Target, a flavin reductase from Actinoplanes: MTDPLAAGAAHQPDPATYACLACTLPWPCTPARDYLVASTPDRVQLAMRMWDELEKVAGLDGQHPADLFDRFLRWMR

Starting antibody Fv: VH: QITLKESGPTLVKPTQTLTLTCTVSGFDLSQSFIHWIRQPPGKALEWLGVIFSADRKYYNAAFMSRLTITKDNSKNQVVLTMNNMDPVDTATYYCARLSVLVAFFTYWGQGTLVTVSS VL: DIQMTQSPSSLSASVGDRVTITCKASQDINDDLAWYQQKPGKAPKLLIYDATSRETGVPDRFSGSGYGTDFTFTISSLQPEDIATYFCQQQKYDPFTFGQGTKLEIK

Predicted structure:
Amino acid sequence: MTDPLAAGAAHQPDPATYACLACTLPWPCTPARDYLVASTPDRVQLAMRMWDELEKVAGLDGQHPADLFDRFLRWMR
Amino acid sequence: QITLKESGPTLVKPTQTLTLTCTVSGFDLSQSFIHWIRQPPGKALEWLGVIFSADRKYYNAAFMSRLTITKDNSKNQVVLTMNNMDPVDTATYYCARLSVLVAFFTYWGQGTLVTVSS
Amino acid sequence: DIQMTQSPSSLSASVGDRVTITCKASQDINDDLAWYQQKPGKAPKLLIYDATSRETGVPDRFSGSGYGTDFTFTISSLQPEDIATYFCQQQKYDPFTFGQGTKLEIK
């Protein structure tokens, strides 16, 4: 049985590209999402964190609103 | 308390440029996304576009040739500009914001009816 | 663009009745759907988000169901203050799109 805190801790975003440092997929990748849920039990706090991260990526070229909301907000349900 | 309020002219002639201002309070505009949505009388709402806190803008392709959204964080204002108005652009115009938890349109201004006619 | 088609376009019901409104998306939107109430001259009010979740402060009589393309909004026991237009909205694809609305009247 995989502990999300142990498995996901290395899955952090590259500050320049927001690709995952461990797996190179767009962050938050699945292991990062599991880590975030396990490490941030307060749903409001997790949502505020994801909103902040969304705003960082929104400054990059080629971003679309539905994709940003799907990537950062919709997965938390 | 979060509030949004639209202001601007209620009557515009065809071909003129519409300018509407959304004035906000109760949140940090520099960290927030403001959307513009309109509702033609008796018809479905239409999403026009959004301005991000990073001053990045995204427009509905149907309007993007005529639409500009800007913001002034020091005044707590977001401004919609739409060129070349036509009678089909008659609608109630709303500014709106998602809530942090829900990520759907929880906060709306009261709306302002803009009539486009000769 | 994703077309959101509501049914019926209007309906009339008595206080205490169960009211059901449907919304169909032209392609799969998962559960990225909301239901709004709009009273004349007022801005929309969010009632249901993520297809099934009730917004804070929304009475228990309002509910939503569905996934994919077919969605249902229900008022379990109609109240006089529920006179409004109700509409759905999808948020899976740009641009965000809305249903044309269902006008609800009390007999």

The site is mostly helical. Target residues W51, L54, P65, L68 and F69 offer a nonpolar surface, D52 and E55 carry negative charge, and R74 and R77 form a basic patch. Antibody residues are marked VH or VL, and unmarked residues are the target's. Numbering is sequential along each chain, not by an antibody scheme. All structures and outcomes here are computed predictions, not laboratory measurements.

## VH A103E

The CDR-H3 mutant VH A103E scores level with the starting design and is not kept. Glutamate still rests against L73 and replaces a backbone hydrogen bond to R74 with a salt bridge, while VH H35 loses touch with F69. The new charge pair brings no evident net gain.

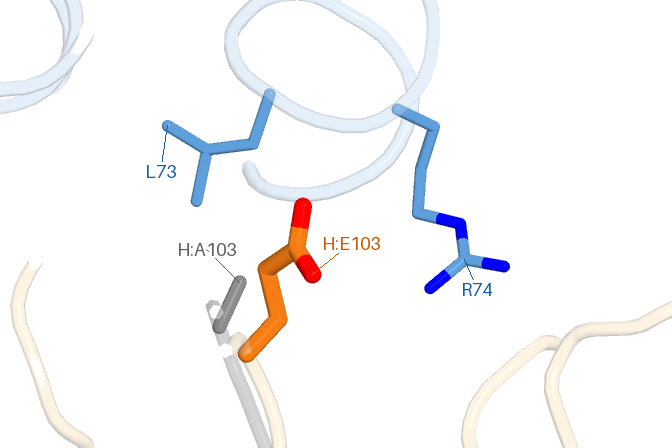
VH A103E beside target L73 and R74, with the old side chain gray, the new one orange and target residues blue. Dashes in these pictures mark polar contacts in a single prediction; some don't hold up in repeat predictions, and the text doesn't count them.

## VH Y58S

VH Y58S, in CDR-H2, is predicted to be harmless but no help, so tyrosine stays. Tyrosine lies along Q63, H64 and P65 and hydrogen-bonds to the Q63 backbone, whereas serine reaches only P65. New contacts from VL D94 to H64 and VL F96 to P65 may compensate.

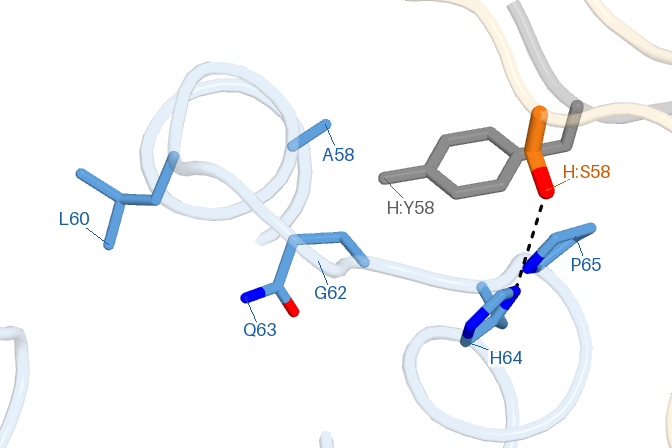
VH Y58S with target residues including Q63, H64 and P65.

## VH V50A

With VH V50A in CDR-H2, the antibody is expected to be a far weaker binder. Valine sits against P65, and removing two methyl groups may leave a gap there. The mutant cannot be placed reliably on the target, so this remains an inference.

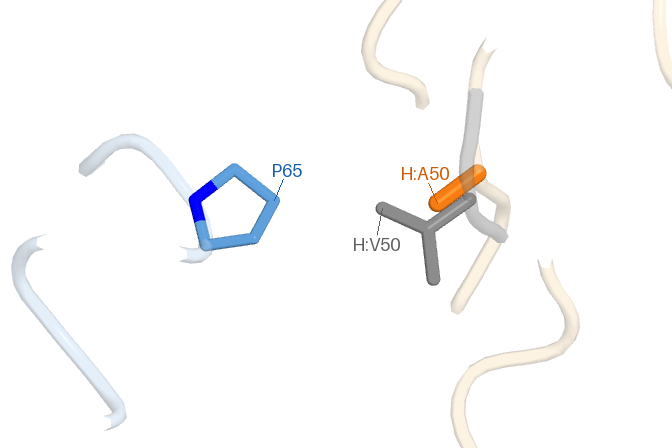
VH V50A with target P65.

## VL D32W

The CDR-L1 mutation VL D32W leaves predicted binding about unchanged and is set aside. Aspartate forms salt bridges with R74 and R77 but lies near the like-charged D70; tryptophan simply leans on R74. Relief from repulsion may offset the lost bridges.

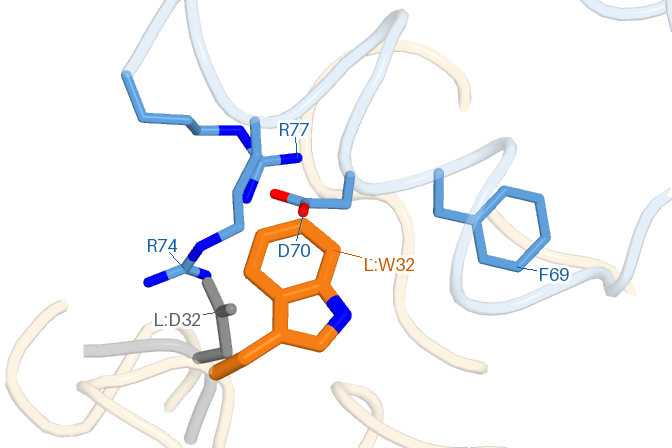
VL D32W with target F69, D70, R74 and R77.

## VH S53A

VH S53A, in CDR-H2, is predicted to bind more tightly and becomes the working design. Serine hydrogen-bonds to E55, while alanine nestles against it and bonds through the backbone instead. VH Q31 also gains a backbone hydrogen bond to W51. The smaller side chain may let the loop settle closer to the helix.

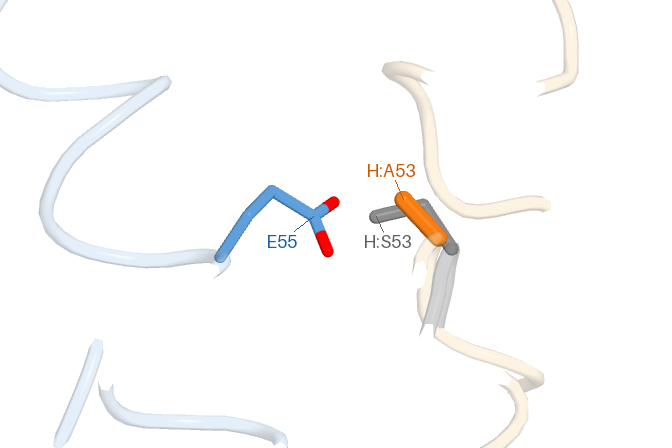
VH S53A with target E55.

## VH Y58F and VL D50I

Combining VH Y58F in CDR-H2 with VL D50I in CDR-L2 scores about even with the working design, and the pair is not kept. Phenylalanine gives up tyrosine's hydrogen bond, now to H64, but covers Q63, H64 and P65. Isoleucine still touches R77 but cannot make aspartate's salt bridges to R74 and R77. The two effects cannot be separated here.

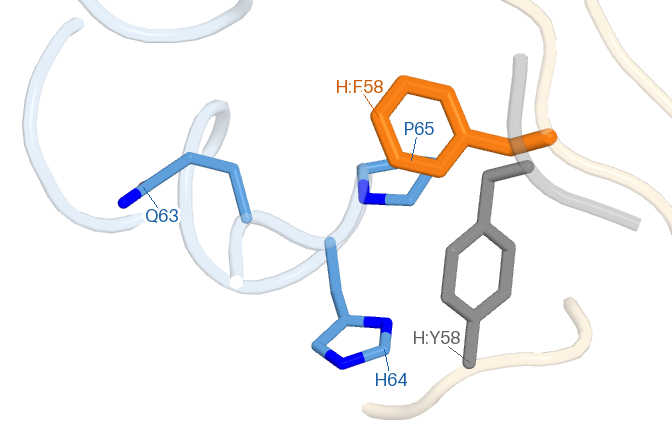
VH Y58F with target Q63, H64 and P65.

## VH A53N

The CDR-H2 mutant VH A53N scores below the working design. Alanine's packing and backbone bond with E55 disappear, and asparagine finds no lasting partner. The bond from VH Q31 to W51 goes too. Alanine outscoring both serine and asparagine suggests that a small nonpolar side chain fits best.

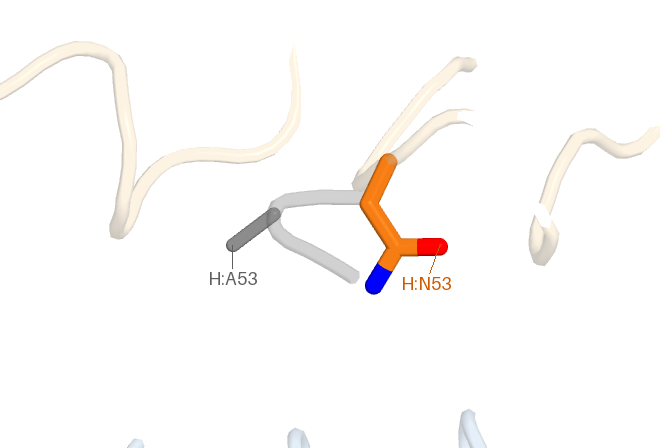
VH A53N, with the old binder laid onto the new pose and no target residue close enough to draw.

## VH V100I

In CDR-H3, VH V100I is predicted to be neutral, and valine stays. Valine touches A47, M48 and W51; isoleucine drops M48 but adds a backbone hydrogen bond to W51. The extra carbon seems to rearrange the contact without improving it.

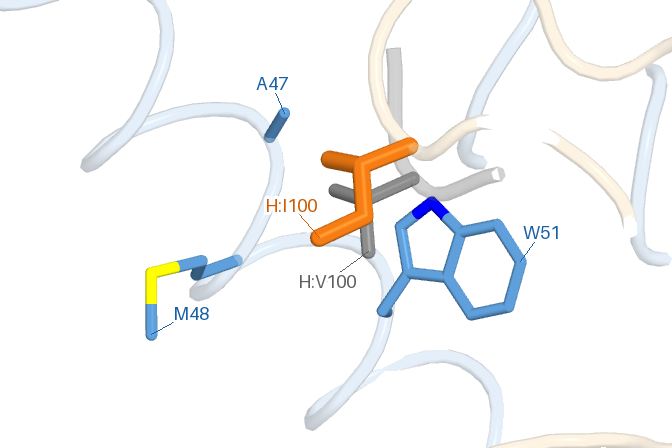
VH V100I with target A47, M48 and W51.

## VH L101Y and VL K92M

Together, VH L101Y in CDR-H3 and VL K92M in CDR-L3 are predicted to be harmful. Beforehand, the leucine rests on V44 and the lysine only grazes A66. Tyrosine may be too bulky, but the mutant has no dependable modelled arrangement, and neither mutation can be blamed alone.

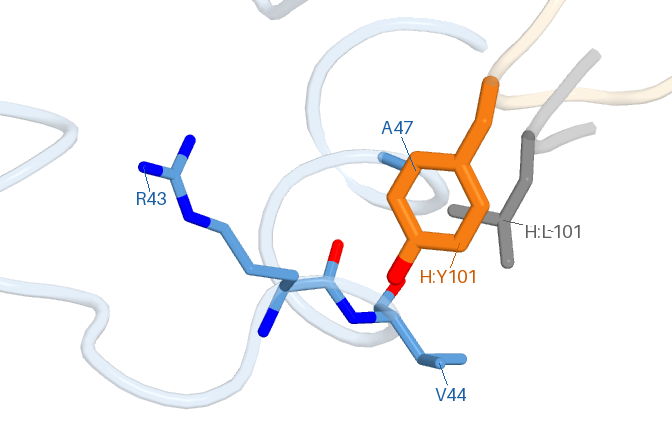
VH L101Y with target R43, V44 and A47.

## VH F33K

The CDR-H1 mutant VH F33K is predicted to bind far more weakly. Phenylalanine contacts W51, L54, E55 and F69, and with lysine the antibody's placement becomes uncertain. A long, positively charged side chain may suit this largely nonpolar spot poorly, despite the nearby E55.

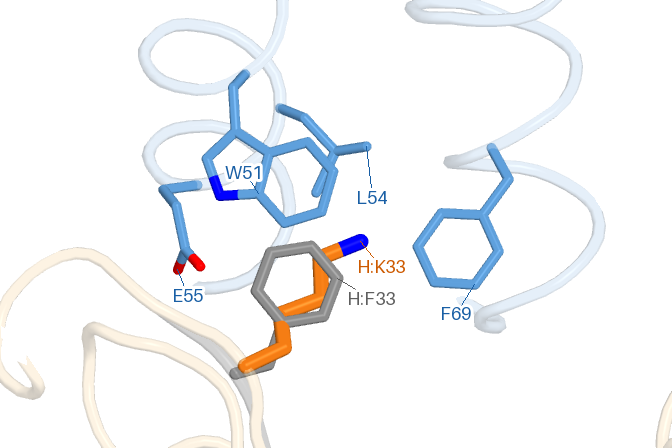
VH F33K laid onto the earlier design's pose, with target W51, L54, E55 and F69.

## VH Y58N

VH Y58N, in CDR-H2, scores far below the working design. It removes a tyrosine that hydrogen-bonds to H64 and lies against H64 and P65, and no trustworthy complex emerges. Losing the ring is not a full explanation, since serine is tolerated here in the starting design.

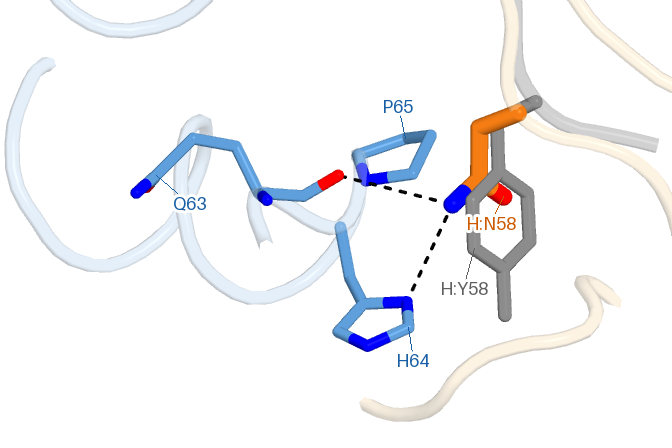
VH Y58N with target Q63, H64 and P65.

## VL F96M

A weaker binder is expected from VL F96M in CDR-L3. Phenylalanine touches both A66 and F69, but methionine keeps only F69, and VH V50 and VH F52 both lose P65. The rigid ring may support this part of the interface better than a flexible chain does.

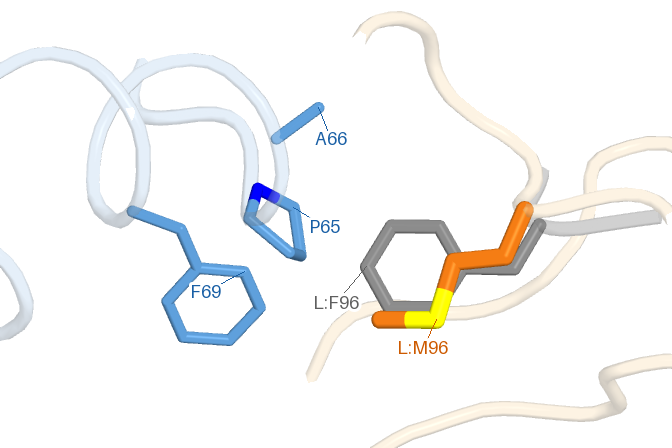
VL F96M with target P65, A66 and F69.

## VL D50G

VL D50G, in CDR-L2, makes little difference to predicted binding and is not carried forward. The salt bridges to R74 and R77 vanish, and glycine hardly reaches R77. These bridges may contribute little, as is common for exposed charge pairs, or new CDR-H2 contacts with L54 and E55 may compensate.

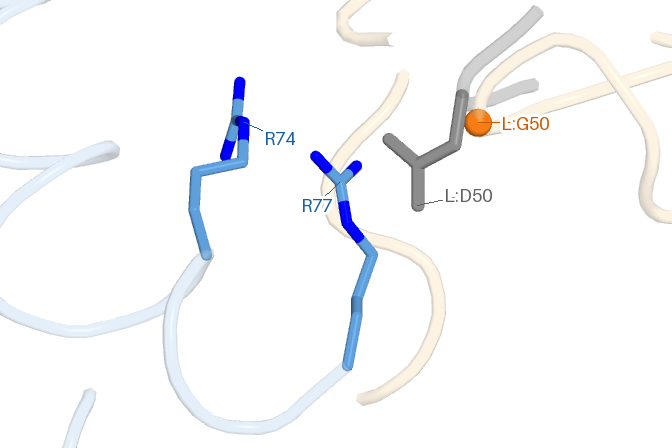
VL D50G with target R74 and R77.

## VH A54R and VH Y58F

The CDR-H2 pair VH A54R and VH Y58F scores above the working design, and both are kept. Where alanine only brushes E55 and G59, arginine forms a salt bridge with D52, lies against E55 and makes a backbone hydrogen bond to it. Phenylalanine again loses the H64 hydrogen bond and adds contact with Q63. Arginine's match to the acidic patch is a plausible source of the gain, but neither mutation is tested alone.

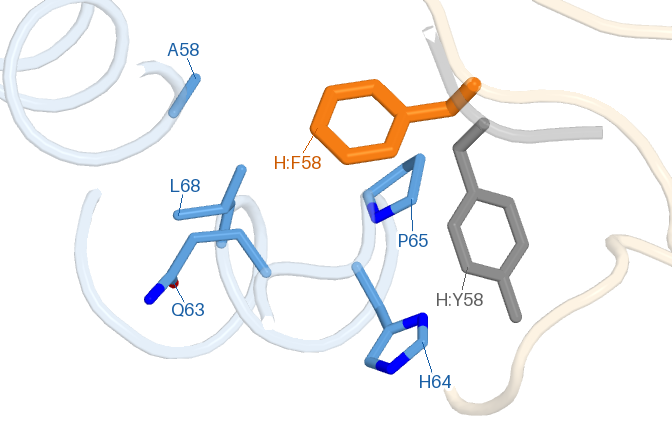
VH Y58F with target A58, Q63, H64, P65 and L68.

## VH F58L

In CDR-H2, VH F58L is predicted to be very harmful. Phenylalanine spans Q63, H64 and P65, while leucine holds only P65, and neighboring CDR-H2 residues lose contacts with E55, A58 and L68. The branched side chain may unsettle the loop, although contacts do not explain why serine, also limited to P65, is tolerated earlier.

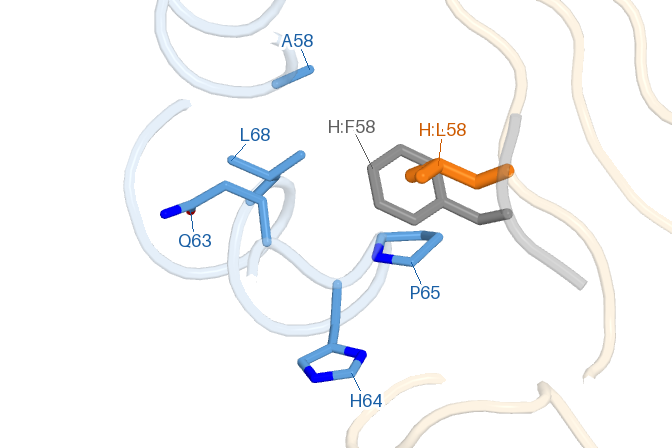
VH F58L with target A58, Q63, H64, P65 and L68.

## VL D32V

VL D32V, in CDR-L1, is expected to give a stronger binder and joins the working design. Valine stays against R74, shedding both the salt bridges to R74 and R77 and the like charge near D70. Removing that repulsion may help. Tryptophan removes it too without a gain, so valine's compact shape or the intervening mutations probably also matter.

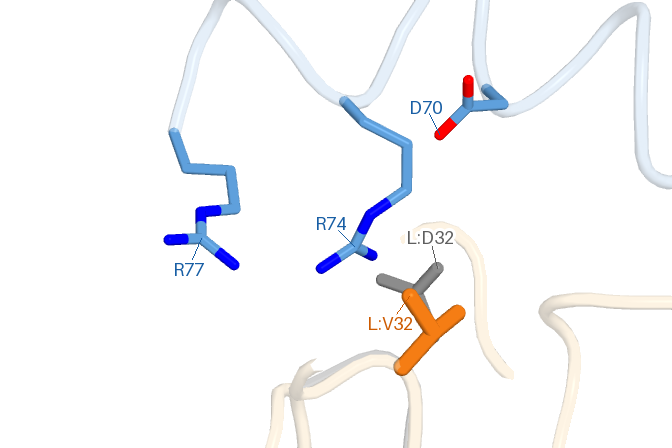
VL D32V with target D70, R74 and R77.

## VH F33E

The CDR-H1 mutation VH F33E is predicted to be helpful and is kept. Phenylalanine at this stage touches W51, L54 and E55; glutamate retains only W51, while VH F52 gains F69 and VH A53 regains E55. CDR-H2 may seat better as a result. The contacts do not explain why an acid fares so much better than lysine near E55, and the two are tested in different backgrounds.

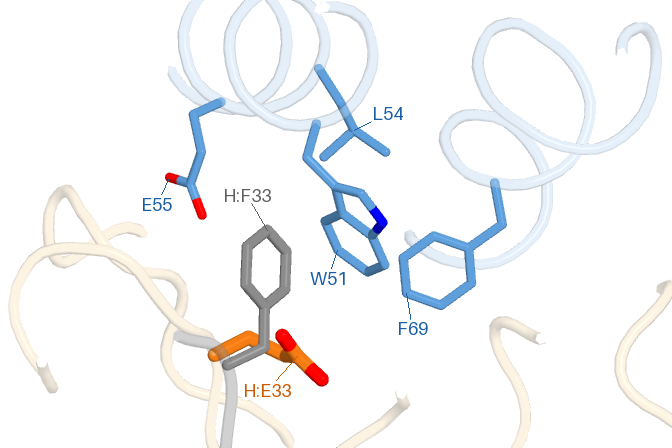
VH F33E with target W51, L54, E55 and F69.

## VH R56K and VH V100Q

With VH R56K in CDR-H2 and VH V100Q in CDR-H3, the mutant scores on a par with the working design, which stays unchanged. Lysine still touches A58 but lacks arginine's hydrogen bonds to the A58 and L60 backbone. Glutamine keeps valine's packing and backbone bond with W51 but loses A47 and M48. Those contacts may be dispensable, or offset by VH A103 meeting L73.

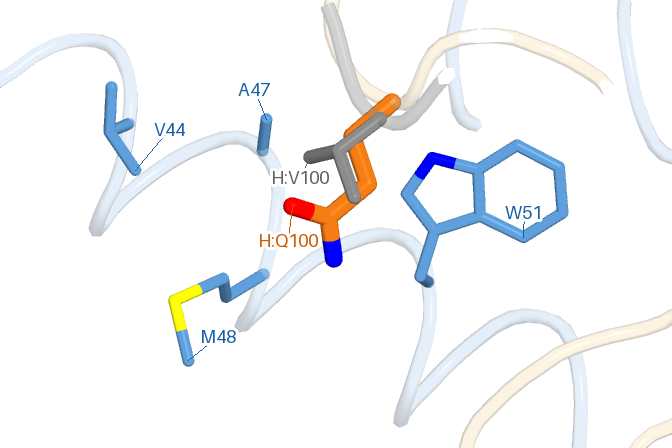
VH V100Q with target V44, A47, M48 and W51.

## The resulting design

The best design carries VH F33E, VH S53A, VH A54R, VH Y58F and VL D32V. It scores far above the starting design, and its interface is modelled with confidence.

Final sequences: VH: QITLKESGPTLVKPTQTLTLTCTVSGFDLSQSEIHWIRQPPGKALEWLGVIFARDRKFYNAAFMSRLTITKDNSKNQVVLTMNNMDPVDTATYYCARLSVLVAFFTYWGQGTLVTVSS VL: DIQMTQSPSSLSASVGDRVTITCKASQDINDVLAWYQQKPGKAPKLLIYDATSRETGVPDRFSGSGYGTDFTFTISSLQPEDIATYFCQQQKYDPFTFGQGTKLEIK

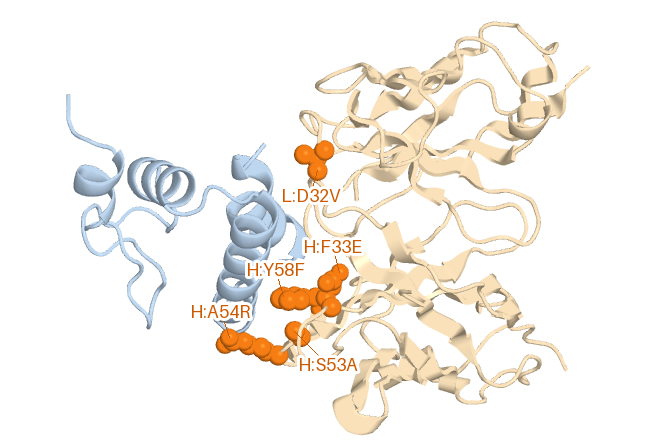
The whole final complex, with the target pale blue, the binder pale orange and side chains that differ from the start as orange spheres.

## What this target wants

The predictions favor an interface built around CDR-H2. VH F52 spreads an aromatic ring over the nonpolar surface, and a small alanine at VH 53 fits against E55. Arginine at VH 54, reaching D52, is favored together with phenylalanine at VH 58 over P65. Valine at VH 50 and phenylalanine at VL 96 are worth keeping. In CDR-H3, VH L98, VH V100 and VH L101 add nonpolar contacts around V44, W51 and F69.

Glutamate is favored at VH 33 beside W51, and compact, uncharged valine at VL 32 beside R74. Salt bridges to the basic patch appear optional: adding one from VH 103 or removing those from VL 50 barely changes predicted binding.

The predictions argue most strongly against lysine at VH 33, alanine at VH 50, and asparagine or leucine at VH 58. They also disfavor asparagine at VH 53, methionine at VL 96, and VH L101Y combined with VL K92M.